# Shaping a nanobody against ribosomal protein L18

The target is 50S ribosomal protein L18 from Auxenochlorella protothecoides: MAGLQKVRPYQLQLFFSNKYAYAQIWKVSGDKHTVAAAASTIEKGLQEGLESTSDKGACARVAQTLAERAQAAGIDTVSWQRKPRQRFHGKVAALVTGLKEAGIKMM

The starting binder is a 117-residue nanobody: QVQLQESGGGLVQPGGSLRLSCAASGSISDGDNVGWYRQAPGKQREPVAISFGSSITLYAEPVKGRFTISRDNAQNKVYLQMNSLKPEDTAVYYCWLLNIRRFPESWGQGTQVTVSS

Predicted structure:
Amino acid sequence: MAGLQKVRPYQLQLFFSNKYAYAQIWKVSGDKHTVAAAASTIEKGLQEGLESTSDKGACARVAQTLAERAQAAGIDTVSWQRKPRQRFHGKVAALVTGLKEAGIKMM
Amino acid sequence: QVQLQESGGGLVQPGGSLRLSCAASGSISDGDNVGWYRQAPGKQREPVAISFGSSITLYAEPVKGRFTISRDNAQNKVYLQMNSLKPEDTAVYYCWLLNIRRFPESWGQGTQVTVSS
Repeated sequence: MAGLQKVRPYQLQLFFSNKYAYAQIWKVSGDKHTVAAAASTIEKGLQEGLESTSDKGACARVAQTLAERAQAAGIDTVSWQRKPRQRFHGKVAALVTGLKEAGIKMM
Repeated sequence: QVQLQESGGGLVQPGGSLRLSCAASGSISDGDNVGWYRQAPGKQREPVAISFGSSITLYAEPVKGRFTISRDNAQNKVYLQMNSLKPEDTAVYYCWLLNIRRFPESWGQGTQVTVSS
């Protein structure tokens, strides 16, 4: 049926493979979502100067780039809901903290 | 877990074209990430063309302007149009899918592309 338009349509999603870090901001509208901004160490441009594409340093690089892309797209606030199996330490903490330090408001 | 099946590889002369297809056993939505990687002999698998959801596309520098990724969510298919092929494009090409929220990435079995003069 008709749903209420939510105040926080942007959601942060994180995934870490053995080799790469992925971070995306989803724009959610009703039961649909689209990727509004993304950054990942699969991008050669993000790999320059990294010792690894999957460590905490890599996550900080992804956060910096994602924040720049989000801000360029007019996104300054995202919601992030920690998944049951996703703890706030290590790579997750580096990425989320990096977004906050770059000026993205986390709800 | 979604199963992926590639097709369309083969032998082609330099300058030629090929279109790779990837059929997914399950639904592909606008939020899913899909793409193509390749692995040349003796090298690591590397990304070629990635669609982050249906709205953001990224190409490896050597293929920009020559390769085009597309998706048909209604038919659960992903395509890679490869034009102006060069010998350095010779590799096994793998279809890739990631639902960043739900499950680990899925890979196809690969399809061989050989560009030989």

The site centers on target strands carrying Phe15, Tyr22, Gln24, Trp26 and the stretch from His33 to Ser40, with Ile42 and Glu43 in an adjoining loop. Numbering runs sequentially along each chain, without an antibody scheme.

All structures and binding outcomes here are computed, not measured. Each step makes substitutions in the template, the best design so far.

## 1. Position 33

Problem: What does asparagine 33 to valine do in CDR1?

Solution: It is predicted to impair binding. Valine rests against target Tyr22 but cannot keep asparagine's hydrogen bond to target Gln24. Hydrogen bonds from binder Gln44 and Ser55 also disappear, and new ones from Asp30 and Gly31 apparently do not compensate.

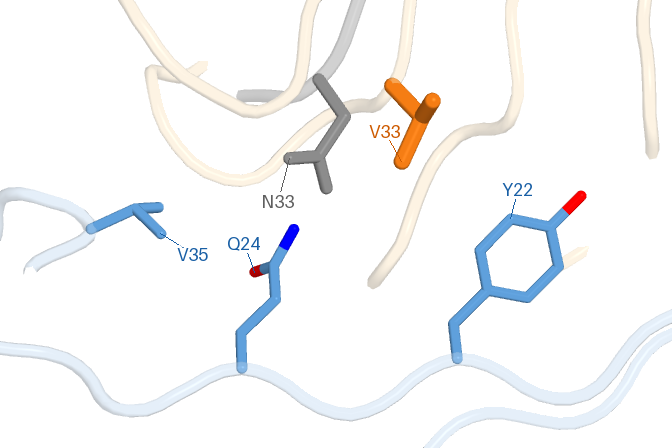
Asparagine 33 to valine beside Tyr22, Gln24 and Val35, with the old side chain gray, the new one orange and target residues blue. Dashes in these pictures mark polar contacts in a single prediction; the description keeps to bonds found in a majority of the models.

## 2. Positions 31, 33 and 52

Problem: How do glycine 31 to valine, asparagine 33 to isoleucine and phenylalanine 52 to leucine fare together?

Solution: The variant is far superior by the score and becomes the template. Val31 lies against target Trp26 and His33 through Val35, where glycine made little contact. Ile33 trades a hydrogen bond for packing on target Tyr22 and Gln24. In CDR2, Leu52 reaches target Ala39, Ser40 and Glu43, and the backbones at 31 and 52 both hydrogen-bond to Gln24. Better nonpolar coverage of the strands may explain the joint gain.

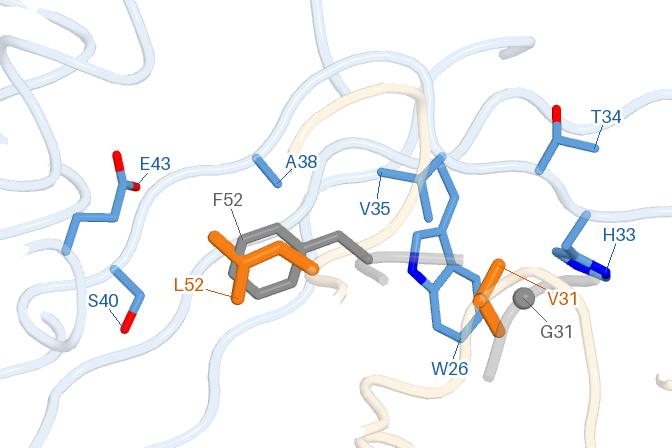
Phenylalanine 52 to leucine and glycine 31 to valine, with target Trp26, His33, Val35, Ser40 and Glu43.

## 3. Positions 31, 53 and 54

Problem: What follows from valine 31 to alanine, glycine 53 to tyrosine and serine 54 to valine?

Solution: Predicted binding is greatly impaired. Tyr53 gains target Val35, Ala37 and Ala38, but the short Ala31 packs only on target Trp26. Val54 lacks the hydroxyl with which serine bonded to the Val35 backbone.

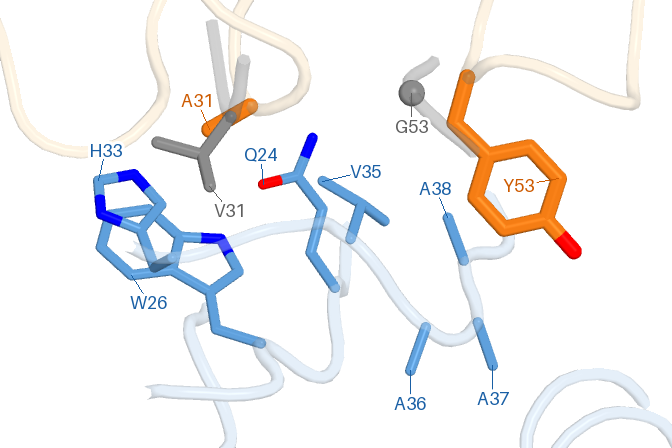
Valine 31 to alanine and glycine 53 to tyrosine, with target Trp26, Val35, Ala37 and Ala38.

## 4. Positions 53, 54 and 100

Problem: What about glycine 53 to proline, serine 54 to glycine and isoleucine 100 to arginine?

Solution: This design is far inferior by the score. It has no reliable modelled placement, so explanations are tentative. Proline restricts CDR2, glycine removes a hydrogen-bonding hydroxyl, and arginine brings charge to where CDR3's Ile100 covered target Phe15 and Trp26.

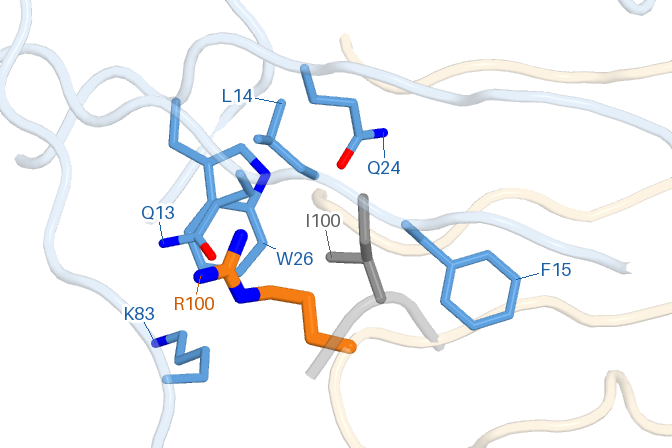
Isoleucine 100 to arginine, laid onto the template's pose, near target Phe15, Gln24, Trp26 and Lys83.

## 5. Positions 31, 54 and 98

Problem: How does the template take valine 31 to arginine, serine 54 to phenylalanine and leucine 98 to phenylalanine?

Solution: The prediction is a large loss of binding. Arg31 keeps most of valine's partners, and Phe98 meets target Phe15 and Tyr22 as leucine did. Phe54 only grazes target Val35 and forfeits the hydrogen bond, one plausible contributor.

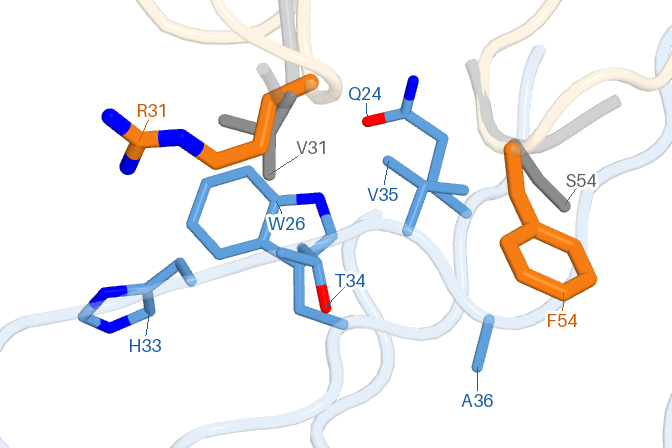
Valine 31 to arginine and serine 54 to phenylalanine, with target Trp26, His33, Thr34 and Val35.

## 6. Position 53

Problem: What is the effect of glycine 53 to serine?

Solution: The score is essentially unchanged, and the template stays. Serine sits more firmly against target Val35, while binder Ile100 slips off target Trp26. A small side chain seems tolerated here.

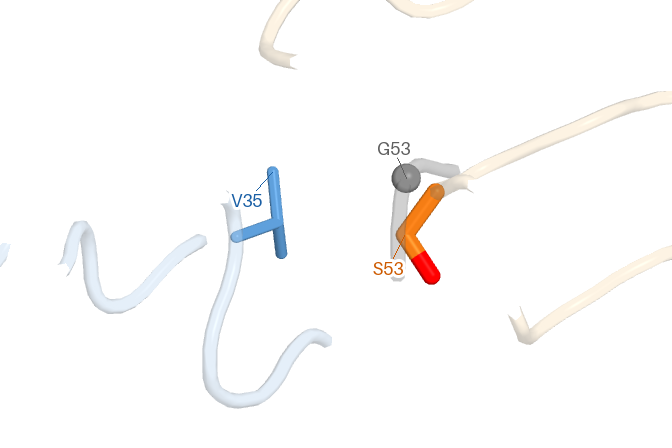
Glycine 53 to serine beside target Val35.

## 7. Position 105

Problem: What happens with glutamate 105 to isoleucine in CDR3?

Solution: It is predicted to impair binding severely, and no dependable pose emerges. Glutamate only brushed target Ser17 and Tyr22, so its contacts do not explain the loss. It may support the loop's shape.

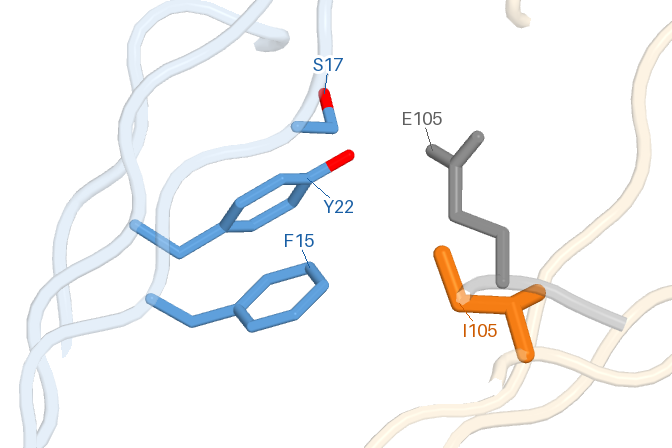
Glutamate 105 to isoleucine near target Phe15, Ser17 and Tyr22.

## 8. Positions 31 and 58

Problem: What comes of valine 31 to threonine with leucine 58 to methionine?

Solution: The pair is predicted to improve binding and is carried forward. Threonine, shaped like valine but with a hydroxyl, keeps the same partners. The longer Met58 holds target Ile42 and Glu43 and adds Lys44. Binder Ser54 also gains a hydrogen bond to the target's Ala36 backbone and contact with Ala37. Neither substitution can be credited alone.

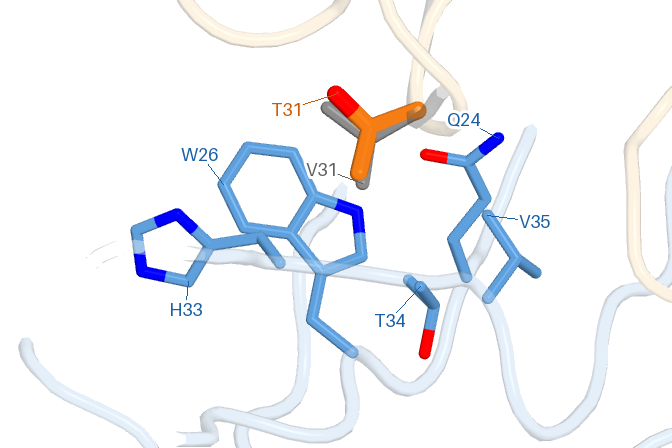
Valine 31 to threonine among target Gln24, Trp26, His33, Thr34 and Val35.

## 9. Positions 50 and 52

Problem: How do isoleucine 50 to phenylalanine and leucine 52 to phenylalanine compare with the template?

Solution: They are far inferior by the score. Phe50 still touches only target Ile42. Phe52 loses target Tyr22, Glu43 and the backbone bond to Gln24, while binder Ser54 loses its bond to target Ala36. The two rings may crowd CDR2 out of position.

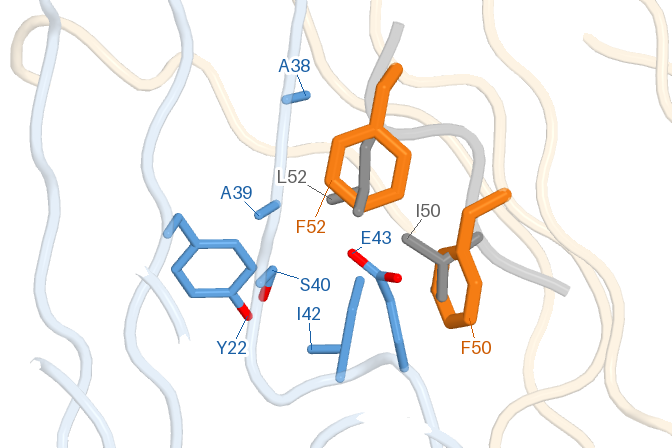
Leucine 52 to phenylalanine and isoleucine 50 to phenylalanine, with target Tyr22, Ser40, Ile42 and Glu43.

## 10. Position 52

Problem: What does leucine 52 to phenylalanine do alone?

Solution: Predicted binding is impaired. The Gln24 bond survives, but the ring contacts target Ala38 and Ile42 in place of Tyr22 and Ala39. Binder Ser54 again loses its Ala36 bond, suggesting that leucine seats the loop better.

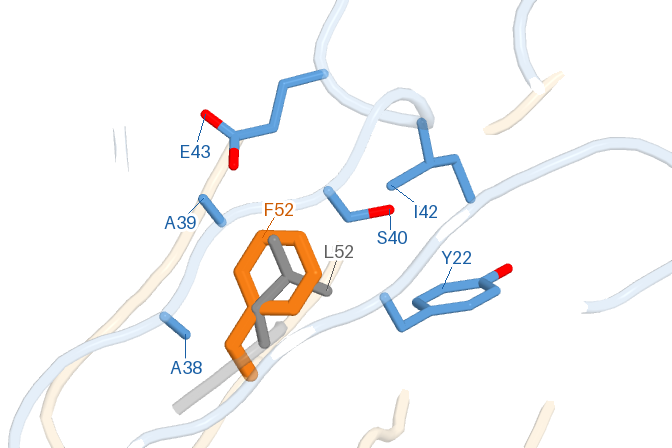
Leucine 52 to phenylalanine near target Tyr22, Ala38, Ala39 and Ile42.

## 11. Position 103

Problem: What results from phenylalanine 103 to glycine in CDR3?

Solution: It is superior by the score, giving a new template. Most of this position's contact with target Phe15 goes, yet binder Ile100 now reaches target Ala23. A more flexible loop may settle better, though the contacts only hint at this.

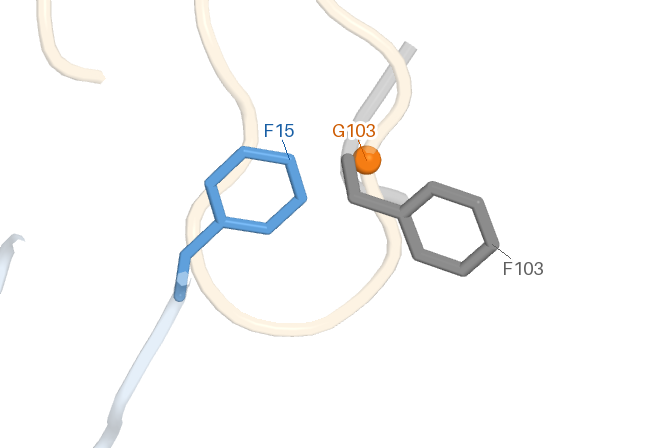
Phenylalanine 103 to glycine beside target Phe15.

## 12. Positions 50 and 100

Problem: How do isoleucine 50 to methionine and isoleucine 100 to tyrosine perform?

Solution: Together they sharply impair predicted binding. Met50 keeps target Ile42. Tyr100 retains target Phe15 and Trp26 and gains a backbone hydrogen bond to Lys83, but gives up Gln13, Leu14 and Tyr22 through Gln24. The ring probably fits this surface less closely than branched isoleucine.

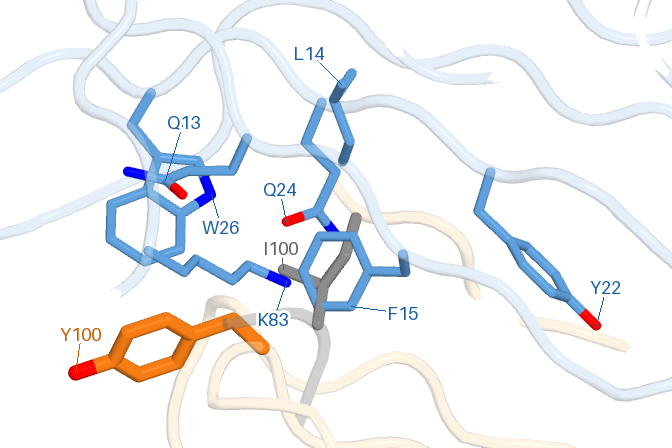
Isoleucine 100 to tyrosine, with target Gln13, Phe15, Gln24, Trp26 and Lys83.

## 13. Positions 31, 103 and 104

Problem: What about threonine 31 to glycine, glycine 103 to arginine and proline 104 to glutamate?

Solution: The variant is about level by the score and is not adopted. Gly31 sheds its packing but keeps the backbone bond to target Gln24. Arg103 meets target Phe15, and position 104 still has no lasting contact. New contacts from binder Asp30 to target Thr34 and Val35 may offset the loss.

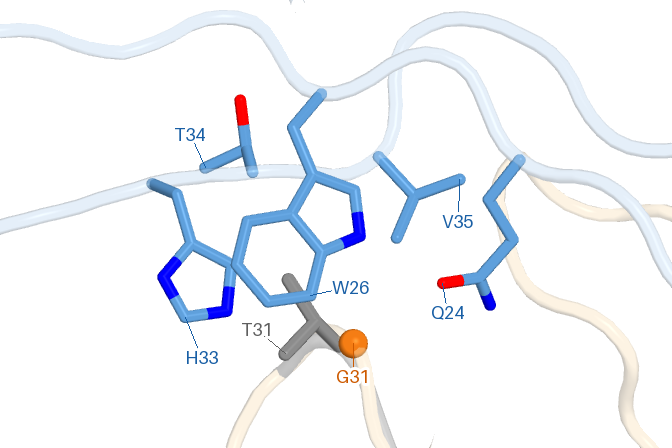
Threonine 31 to glycine near target Gln24, Trp26, His33, Thr34 and Val35.

## 14. Positions 52, 53 and 56

Problem: What follows from leucine 52 to alanine, glycine 53 to valine and isoleucine 56 to methionine?

Solution: A large drop in binding is predicted. Val53 meets target Val35, and Met56 moves from target Arg69 toward Ala38, Ala39, Ile42 and Glu43. Ala52 loses nearly all of leucine's contacts, and binder Lys64 approaches the like-charged target Lys44. Both could contribute.

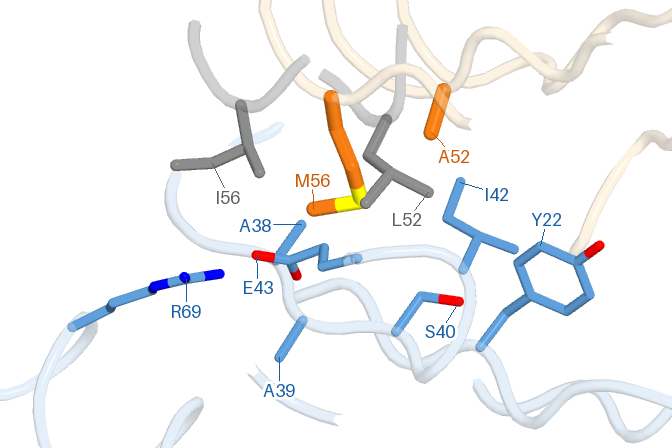
Isoleucine 56 to methionine and leucine 52 to alanine, with target Tyr22, Ile42, Glu43 and Arg69.

## 15. Positions 52 and 98

Problem: What does leucine 52 to phenylalanine do alongside leucine 98 to aspartate?

Solution: The pair is far inferior by the score, and its placement is uncertain. Phe52 was already unfavorable alone. Aspartate probably adds to the cost by putting charge where leucine lay against target Phe15 and Tyr22.

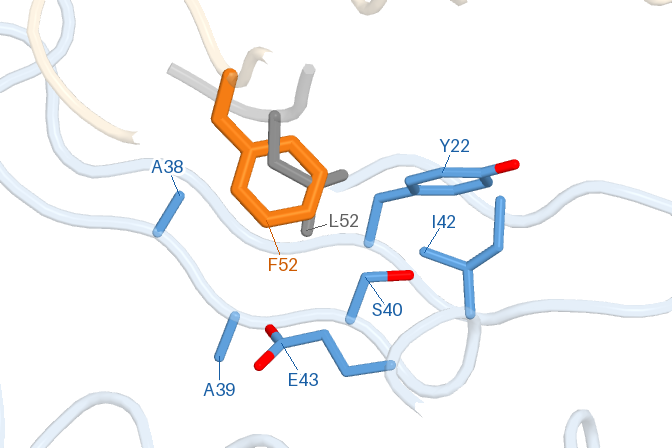
Leucine 52 to phenylalanine near target Tyr22, Ser40, Ile42 and Glu43.

## 16. Positions 50 and 100

Problem: How do isoleucine 50 to phenylalanine and isoleucine 100 to phenylalanine fare?

Solution: They are predicted to impair binding. Phe50 stays on target Ile42. Phe100 keeps more partners than tyrosine did and also bonds to target Lys83 through its backbone, but it misses Tyr22 and Ala23. Either ring could be responsible.

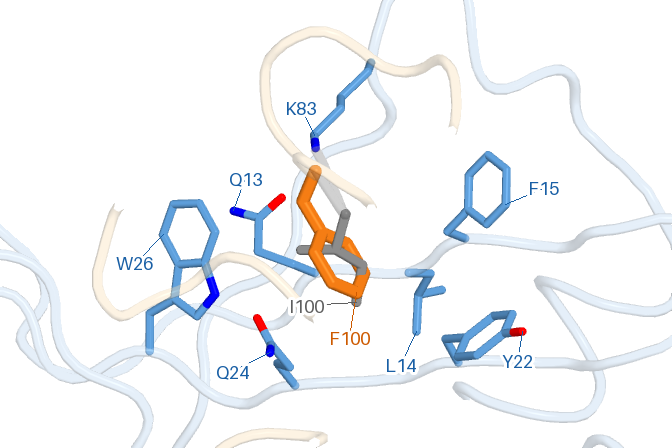
Isoleucine 100 to phenylalanine, with target Phe15, Tyr22, Gln24, Trp26 and Lys83.

## 17. Position 31

Problem: What is the effect of threonine 31 to isoleucine?

Solution: Isoleucine is inferior by the score. Its own partners are unchanged, but binder Ser54 loses target Val35 and the Ala36 bond, and binder Leu52 leaves target Ile42. The added bulk may displace CDR2.

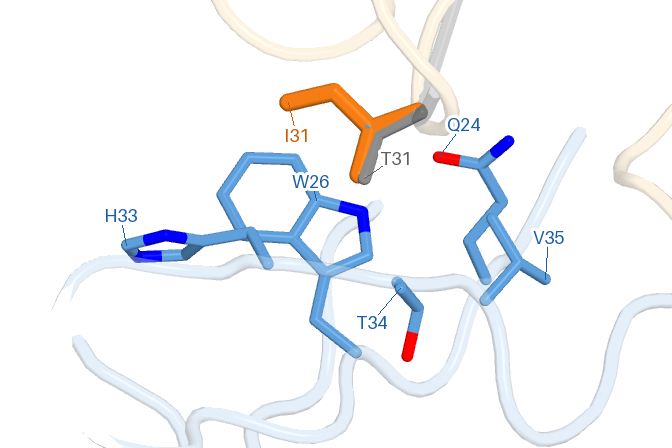
Threonine 31 to isoleucine among target Gln24, Trp26, His33, Thr34 and Val35.

## 18. Positions 98 and 103

Problem: What comes of leucine 98 to phenylalanine with glycine 103 to asparagine?

Solution: Predicted binding is impaired. Phe98 keeps target Phe15 and Tyr22, while Asn103 finds no stable partner. Binder Leu52, Met58 and Ile100 lose target Ile42, Lys44 and Ala23 respectively, suggesting a shift in the overall fit.

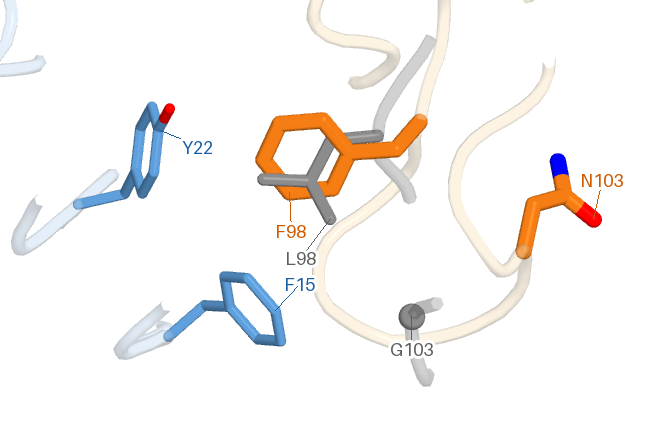
Leucine 98 to phenylalanine and glycine 103 to asparagine, with target Phe15 and Tyr22.

## What this target wants

The best design comes from step 11 and carries Thr31, Ile33, Leu52, Met58 and Gly103. It is far superior to the start by the score, with a confidently predicted interface.

Its sequence is: QVQLQESGGGLVQPGGSLRLSCAASGSISDTDIVGWYRQAPGKQREPVAISLGSSITMYAEPVKGRFTISRDNAQNKVYLQMNSLKPEDTAVYYCWLLNIRRGPESWGQGTQVTVSS

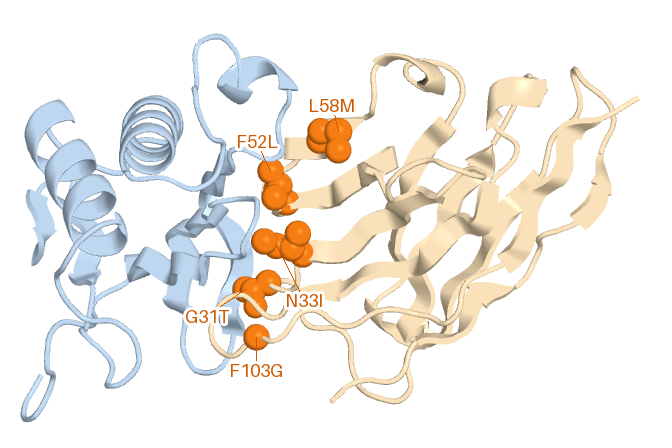
The final complex, with the target pale blue, the binder pale orange and side chains that differ from the start as orange spheres.

The predictions favor aliphatic side chains over the target's aromatic strand surface. Binder Ile100 spans target Gln13 through Phe15, Tyr22 through Gln24, and Trp26. Binder Leu98, Ile33 and Trp96 gather around target Tyr22.

At binder position 31, they favor a compact side chain such as threonine against target Trp26 and His33 through Val35. In CDR2, they favor Leu52, a small residue at 53, and Ser54 hydrogen-bonding to the target's strand backbone. Binder Ile50 and Met58 cover target Ile42, and the backbones at 31 and 52 anchor to target Gln24. In CDR3, glycine is preferred to phenylalanine at 103, and Glu105 is worth keeping despite its slight contact.

The clearest substitutions to avoid are phenylalanine at 52, isoleucine at 31 or 105, and valine replacing Asn33, each unfavorable alone. The predictions also disfavor rings at 50, 98 or 100, charge at 98 or 100, and loss of Ser54, though that evidence comes only from combined substitutions.